The target was an alpha-isopropylmalate synthase regulatory domain-containing protein from Nocardia, possibly just one domain of it: MATGAASTDITLTVDGATTITEHRDVGPVEALTRALAAAGLPVRVLGLTQHSIGTGSDSSAITYLEYRMGERSGWSCGRADSVLGASLAAVIRAASSR

The starting design was an 87-residue minibinder: SEKLIEKIIDKVIDEIIDLLADIAELSPELKRILLRVLAEALLREYLPGASDKKIEKLVKRIEKAYDKDPEKFEKRIEEAKKEKENQ

Backbone model:
């Protein structure tokens, strides 16, 4: 994938604050985008960039998602306790931002 | 053990509610489809060695919890939306 190439992907993920070891399995993000497309919200993921934010007693993650939805393209941001959760949130926000 | 599984299910449900709260408006049918997809993704993350059959059973438990009292889930989603508006 020409995707945000950053790691975990393949294809994707990466880092600013972190990773290189790409979080490799993008299967769950793809499953979510397929479900959204079937429901009339076709979000195409162009790339993902992920960061860890560690502080206090818990750490968290942020995903910045580059996306295309019809003729609209841009990027969204999701935050959660895990990298997967942050990525799922970013996809959902892309589908919901209109 | 079953106590660990119950904690994982509770955490997955909490995360699904928080994710669905980011969407301004969803039909109940779409919420139910997303709940299934999100549950599977999150359960596989928390239980990476679990078989597909075990994951399917746990997803069904979450689906049944929603179907038994959908208004409870909708209320929790709305509460999460209000908390996000205060930030």
């Amino acid at each position: 994938m020409a995707t945000g190439a950053a790691s975990t992907d393949i294809t994707l993920t990466v880092d600013g604050a972190t990773t290189i070891t790409e979080h490799r399995d993008v299967g769950p993000v793809e499953a979510l985008t397929r479900a959204l497309a079937a429901a009339g919200l076709p979000v195409r993921v162009l790339g993902l960039t992920q960061h860890s934010i560690g502080t206090g007693s818990d750490s968290s993650a942020i995903t910045y998602l580059e996306y295309r939805m019809g003729e609209r393209s841009g990027w969204s941001c999701g935050r959660a306790d895990s990298v997967l959760g942050a990525s799922l949130a970013a996809v959902i926000r892309a589908a919901s931002s209109r | 053990s079953e106590k660990l599984i119950e904690k994982i299910i509770d955490k997955v449900i909490d995360e699904i509610i928080d994710l669905l709260a980011d969407i301004a408006e969803l039909s109940p049918e779409l919420k139910r489809i997303l709940l299934r997809v999100l549950a599977e993704a999150l359960l596989r993350e928390y239980l990476p060695g679990a078989s597909d059959k075990k994951i399917e059973k746990l997803v069904k438990r979450i689906e049944k919890a929603y179907d038994k009292d959908p208004e409870k889930f909708e209320k929790r989603i709305e509460e999460a939306k209000k908390e996000k508006e205060n930030q």

The site was a largely hydrophobic surface formed by two helical stretches of the target, Pro28 to Ala39 and Leu84 to Arg93, with the loop residues Leu41, Asp81, Ser82 and Ser96 around it. The binder's first helix laid Leu19 and Ile23 against target Ile92 and its neighbours, while its Lys11 formed a salt bridge with target Asp81. Its second helix reached across both stretches with Leu30, Leu34, Val37, Leu38, Ala41, Leu42 and Glu45.

Each round applied mutations to the best design so far, the incumbent. All structures and binding effects here were computed, and none has been tested by experiment.

Round 1 tried I33S and A41Q in the second helix, and the variant was predicted to bind about as well as the starting design. Binder Ile33 had only grazed target Ala35, so serine gave up little. The longer Gln41 kept alanine's contact with target Pro28 and also reached Ala31, but packing against target Ser96 and Leu32 was reduced elsewhere. Gains and losses may have cancelled, and the starting design remained the incumbent.

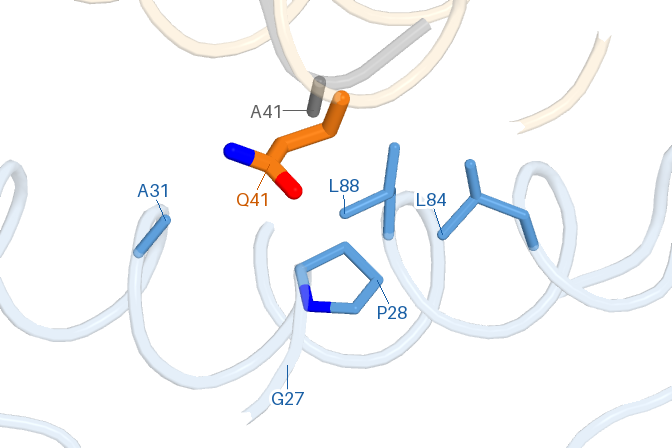
A41Q near target Pro28, Ala31, Leu84 and Leu88, with the old side chain in gray, the new one in orange and target residues in blue. Only one of the repeated predictions is pictured each time, with dashes for its possible hydrogen bonds; only those that persist from model to model count as bonds in the text.

Round 2 paired L30V with L34Y and came out behind in the prediction. In the incumbent, these leucines rested on target Ala39 and Leu36, respectively. The variant could not be placed reliably on the target, leaving no new contacts to interpret. A shorter, branched valine and a bulky tyrosine may have fitted this nonpolar patch less well, though their effects could not be separated.

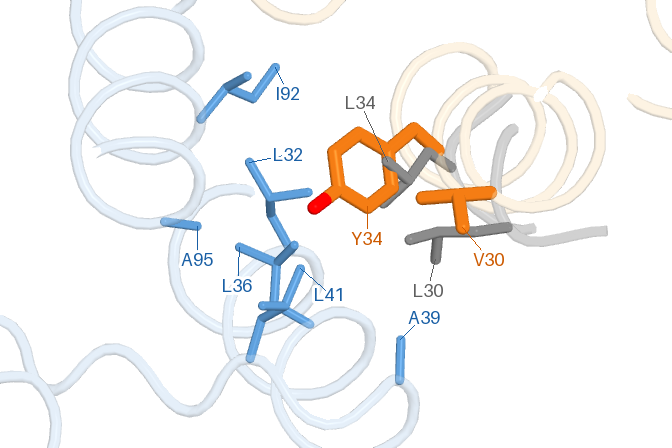
L30V and L34Y beside target Leu32, Leu36, Ala39 and Leu41.

With V37A and L38M, the round 3 design was expected to be a weaker binder. Binder Val37 had covered target Ala31 and Leu32, while binder Leu38 had bridged the two target helices by touching Leu32, Leu88 and Ile92. No dependable bound arrangement emerged. Trimming one side chain and making its neighbour more flexible plausibly loosened the middle of the interface.

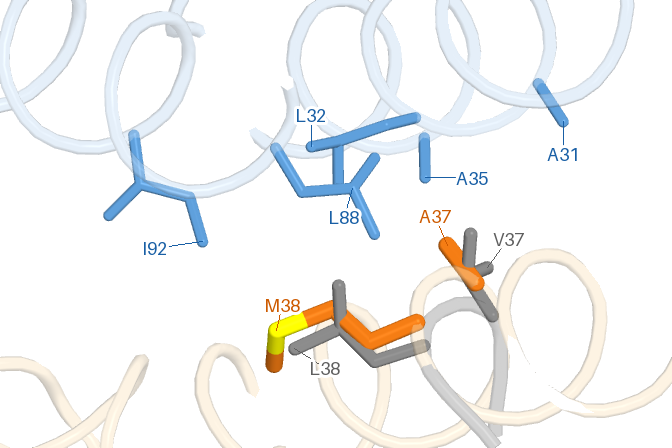
V37A and L38M with target Ala31, Leu32, Leu88 and Ile92.

Round 4 introduced I33T and Y66F, and the result was predicted to bind better. Threonine settled against target Ala35, which isoleucine had only brushed, although binder Ile23 lost touch with target Ser96. Threonine offers both a methyl group and a hydroxyl, which may suit the rim of an interface. Position 66, in the binder's third helix, made no lasting target contact as either residue, but an indirect contribution remained possible. Both mutations were carried forward.

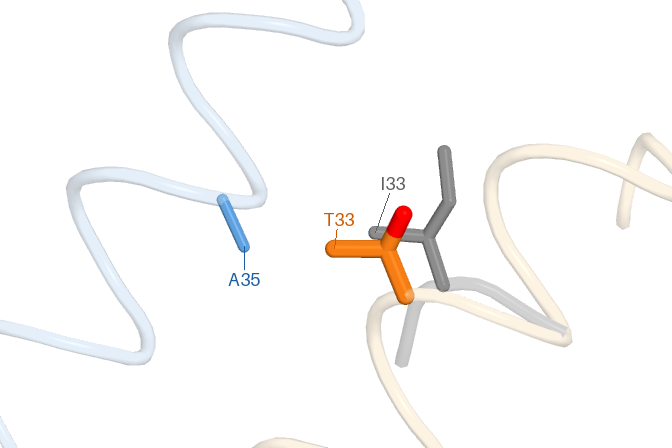
I33T next to target Ala35.

L4E and I23L followed in round 5, and the pair came out far ahead in the prediction, becoming the new incumbent. Binder Leu23 kept the contact with target Ile92 and regained Ser96, while position 4 stayed off the interface. Leucine branches farther from the backbone than isoleucine and favors helices, which may have helped the binder seat itself, though I23L was never tried alone.

Contacts changed elsewhere too. Binder Leu26 now met target Leu41, binder Leu34 met target Ala35, and binder Glu45 met target Ser82. In exchange, the binder's Asp22, Thr33 and Leu38 stopped packing against target Arg93, Ala35 and Leu88, respectively.

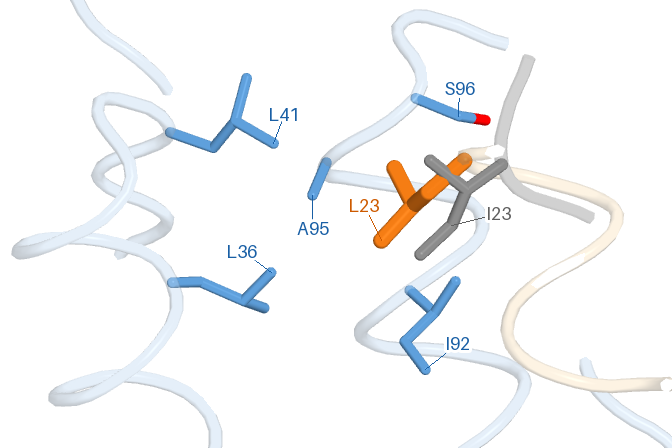
I23L among target Leu36, Leu41, Ile92 and Ser96.

Round 6 combined D22Y with A65L and was predicted to bind much more weakly. Binder Asp22 had formed a salt bridge with target Arg93 in the incumbent. Tyrosine lay against that arginine but could not match its charge, and the recently gained contacts with target Leu41 and Ala35 disappeared. Because binder position 65 had no steady target contact before or after, the change at 22 seemed the likelier cause.

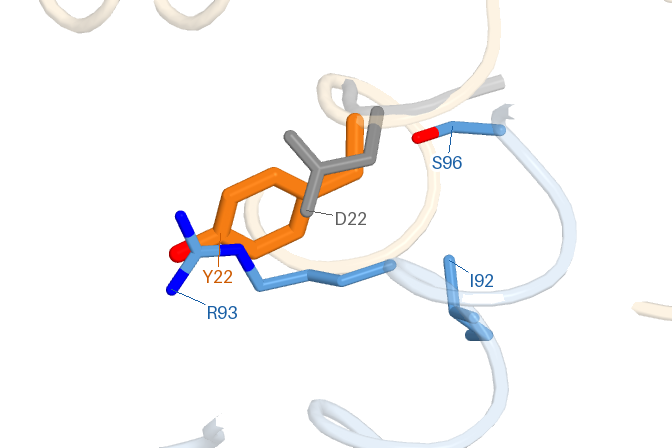
D22Y beside target Ile92, Arg93 and Ser96.

In round 7, L34E and E45L left the design far behind in the prediction. Binder Leu34 had rested on target Ala35 and Leu36, and binder Glu45 on target Ser82 and Leu84. The variant's position on the target was uncertain. Pressing a carboxylate against a nonpolar surface is generally costly because it must shed water, which made L34E a plausible culprit, but losing the polar group near target Ser82 could also have mattered.

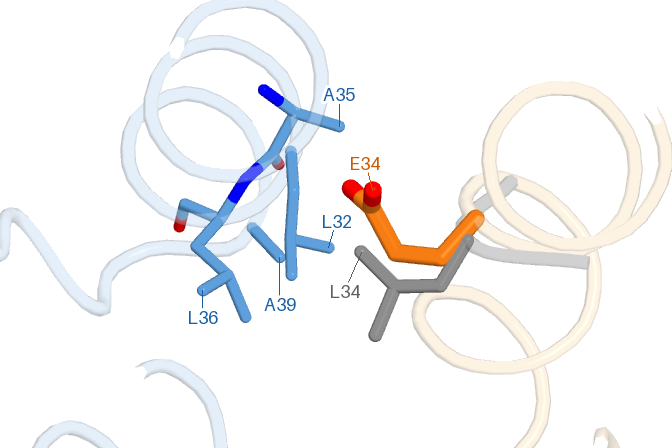
L34E, laid onto the earlier design's pose, with target Leu32, Ala35, Leu36 and Ala39.

The round 8 mutations, L38N and L42I, gave what was expected to be a much weaker binder. The original leucines had covered target Leu32 and Ile92 from position 38, and target Leu88 from position 42. Again there was no trustworthy model of the complex. Asparagine would probably have lacked hydrogen-bond partners among those side chains, and isoleucine's different branching may have added a shape mismatch.

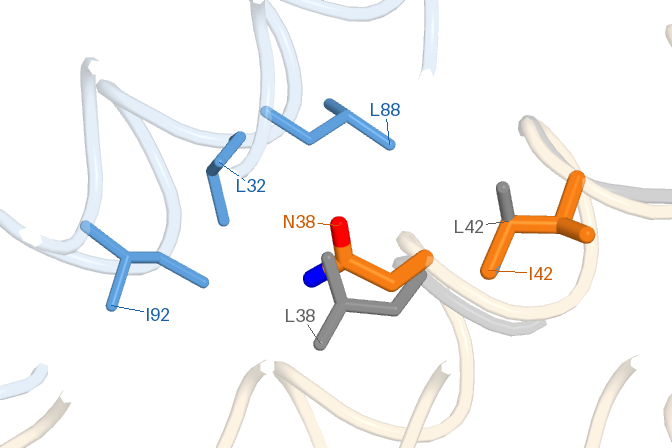
L38N and L42I, overlaid on the earlier design's pose, near target Leu32, Leu88 and Ile92.

Round 9 tested V37E with L38F, and the variant was predicted to bind far worse. Both binder positions had touched target Leu32, with Val37 also on target Ala31 and Leu38 on target Ile92. The new contacts could not be established. A charge and a large rigid ring, arriving side by side, may have been more than this hydrophobic surface could accommodate.

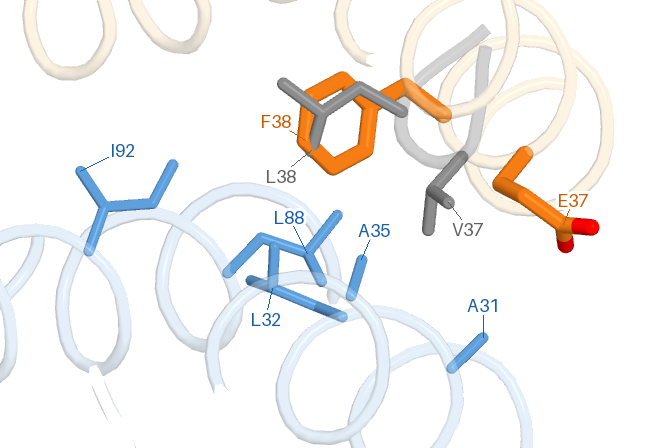
V37E and L38F with target Ala31, Leu32, Ala35 and Ile92.

Round 10 brought E45D and Y46K, and this design was predicted to bind more tightly. Where binder Glu45 had simply leaned on target Ser82, the shorter aspartate formed a hydrogen bond to it while staying against target Leu84. Binder Tyr46 had made no steady target contact, and lysine there came just within reach of target Asp81. The hydrogen bond and a favorable nearby charge could each have helped, and both mutations joined the incumbent.

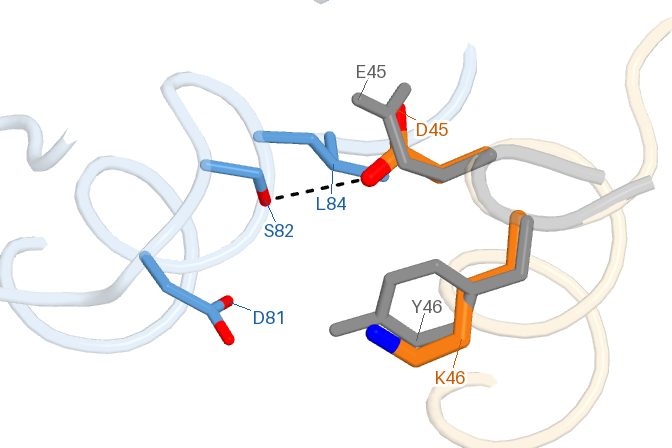
E45D and Y46K beside target Asp81, Ser82 and Leu84.

E15Y and L23N, in round 11, came out behind in the prediction. Tyrosine removed a negative charge near target Asp81, touched target Ala80 and Gly85, and hydrogen-bonded to the latter's backbone. Binder Asn23 kept leucine's partners, target Ile92 and Ser96, and added a hydrogen bond to the serine. However, the binder shifted, losing its Lys11 salt bridge, its Leu19 contact with target Leu88 and its Leu26 contact with target Leu41. The new hydrogen bonds apparently did not repay those losses.

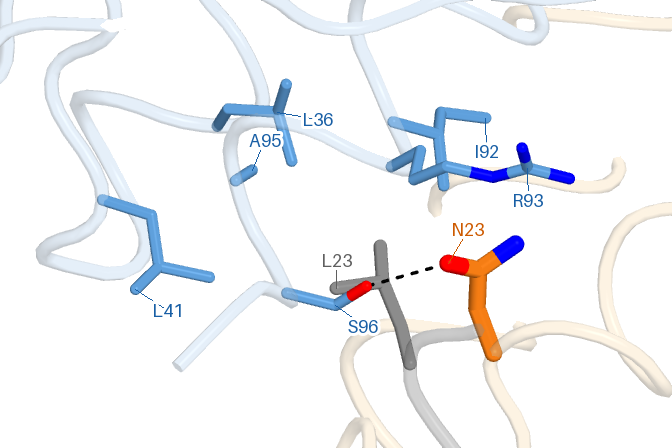
L23N among target Leu36, Leu41, Ile92 and Ser96.

Round 12 made the mutations L19F and V37L, and the design was predicted to bind much more weakly. Binder Phe19 retained target Leu88, Ala89 and Ile92 and added Gly85, while binder Leu37 kept valine's partners. Yet the binder's Leu26, Leu34 and Leu38 came away from target Leu41, Ala35 and Leu32, respectively. The larger side chains may have propped parts of the interface apart, despite new contacts with target Pro28 and Ser96.

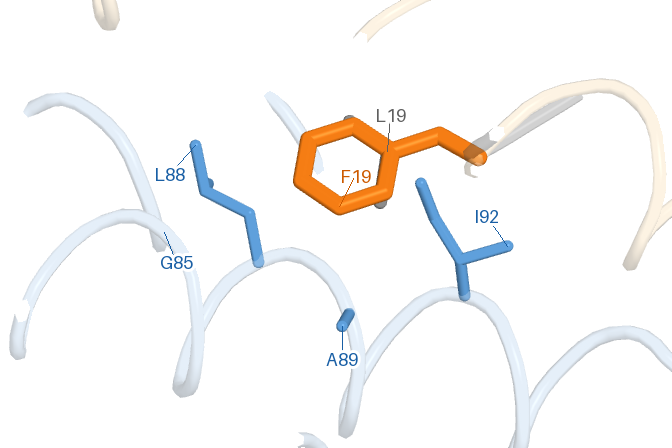
L19F against target Gly85, Leu88, Ala89 and Ile92.

For round 13 the mutations were E15R and L19I, which together were predicted to make the design bind worse. Arginine turned the like-charge pairing with target Asp81 into a salt bridge, ordinarily a welcome change. Binder Ile19, however, no longer reached target Leu88, and binder Leu38 traded target Ile92 for Leu88. Contacts with target Leu41 and Ala35 also went. Poorer packing may have outweighed the charge pair, leaving the value of E15R alone unknown.

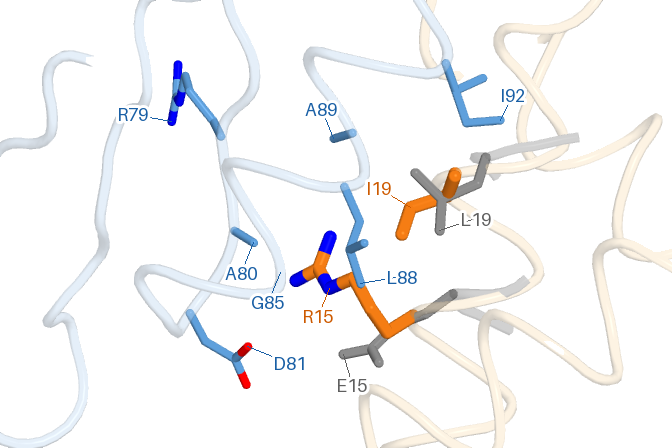
E15R and L19I with target Ala80, Asp81, Leu88, Ala89 and Ile92.

Round 14 paired L19F with R61K and finished far behind in the prediction. Phenylalanine touched the same target residues as leucine had, but binder Leu26 lost target Leu41 and binder Leu38 lost target Ile92. R61K was a conservative change in the third helix, with no steady target contact either way. Two large setbacks sharing L19F suggested that the ring disturbed packing beyond its own neighbourhood.

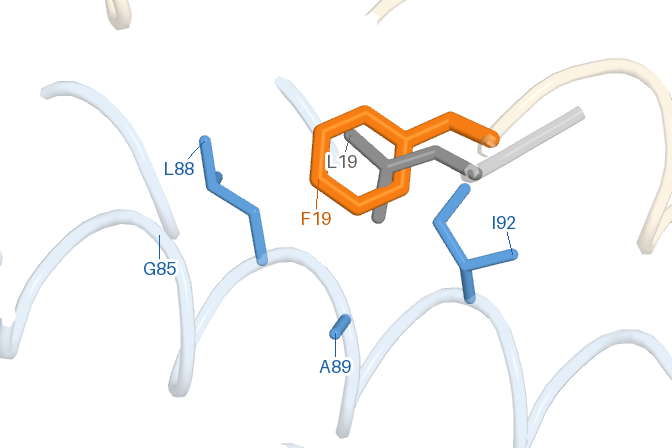
L19F with target Gly85, Leu88, Ala89 and Ile92 around it.

Carrying L23V and L38F, the round 15 variant was expected to be a weaker binder. The shorter Val23 held on to target Ile92 but fell short of Ser96. Binder Phe38 added target Leu88 to leucine's contacts, while binder Leu19 lost target Ile92 and binder Asp45 lost its hydrogen bond. Either the reduced reach or the extra bulk could have unsettled the fit.

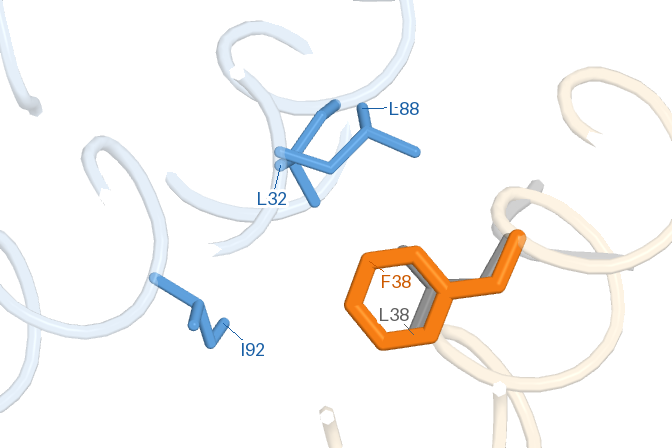
L38F beside target Leu32, Leu88 and Ile92.

Round 16 tried L23R and A41F, and the design was predicted to bind far worse. Binder Leu23 had sat against target Ile92 and Ser96, and binder Ala41 had only skimmed target Pro28, Leu84 and Leu88. With no convincing placement for the variant, any explanation was tentative. Arginine may have brought charge into a mostly nonpolar spot, and alanine's light contacts need not have meant there was room for a ring.

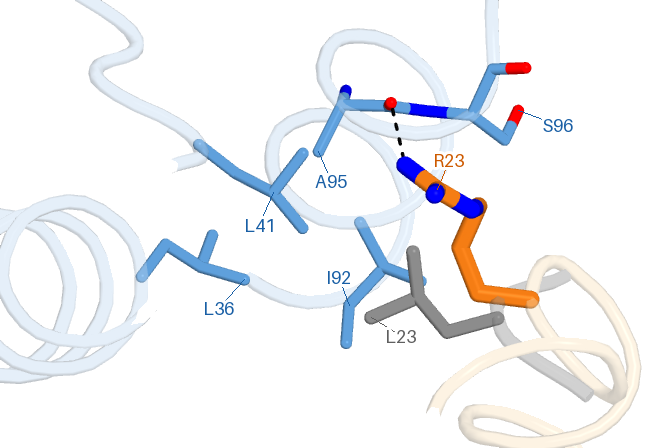
L23R near target Leu36, Leu41, Ile92 and Ser96.

In round 17, L38V and D45Q came out behind in the prediction. Binder Val38 lost target Ile92 and scarcely reached Leu32. Binder Gln45 stayed against target Leu84 but made no hydrogen bond to Ser82. Each mutation removed an interaction, so both may have contributed.

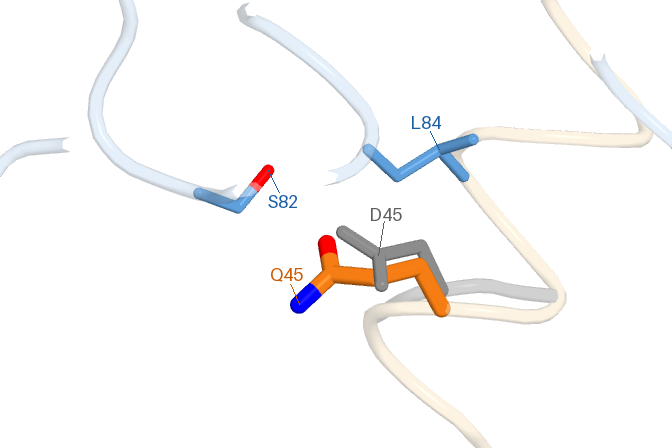
D45Q next to target Ser82 and Leu84.

The best design overall was therefore the incumbent from round 10, predicted to bind far better than the start, with a confidently modelled interface. It carried L4E, I23L, I33T, E45D, Y46K and Y66F.

Its sequence was: SEKEIEKIIDKVIDEIIDLLADLAELSPELKRTLLRVLAEALLRDKLPGASDKKIEKLVKRIEKAFDKDPEKFEKRIEEAKKEKENQ

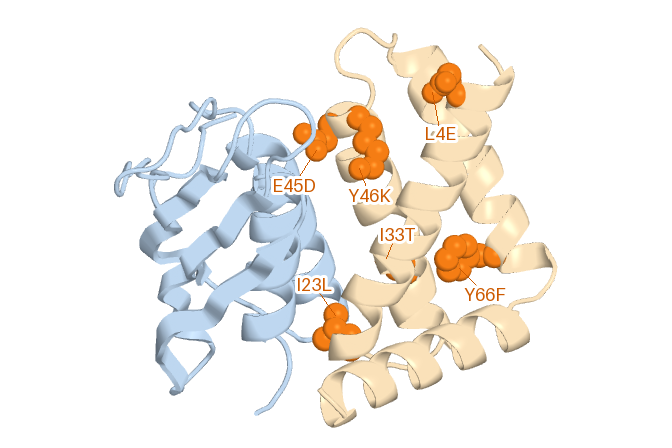
The final complex, with the target in pale blue, the binder in pale orange and the side chains that differ from the start as orange spheres.

Against this target, the predictions favored a binding face of medium-sized aliphatic side chains. On the binder's first helix, that meant Leu19 over target Leu88, Ala89 and Ile92, and Leu23 spanning target Ile92 and Ser96. On the second, it meant Leu30, Leu34, Val37, Leu38 and Leu42 covering the target surface from Ala31 to Ala39 and across to Leu88 and Ile92. Binder Leu26 extended this face to target Leu41, a contact that several lower-ranked variants lost.

At the edges, the predictions favored designs with matched polar partners: a short aspartate at binder position 45 for target Ser82, Lys11 for target Asp81, and an acidic residue at 22 near target Arg93. Since mutations came in pairs, preferences at single positions remained inferences. The patterns to avoid were charged or polar replacements within the hydrophobic face, aromatic rings at binder positions 19, 34, 38 or 41, and shorter side chains at 23, 30, 37 or 38. An added contact or hydrogen bond was often not enough to improve predicted binding when packing elsewhere gave way.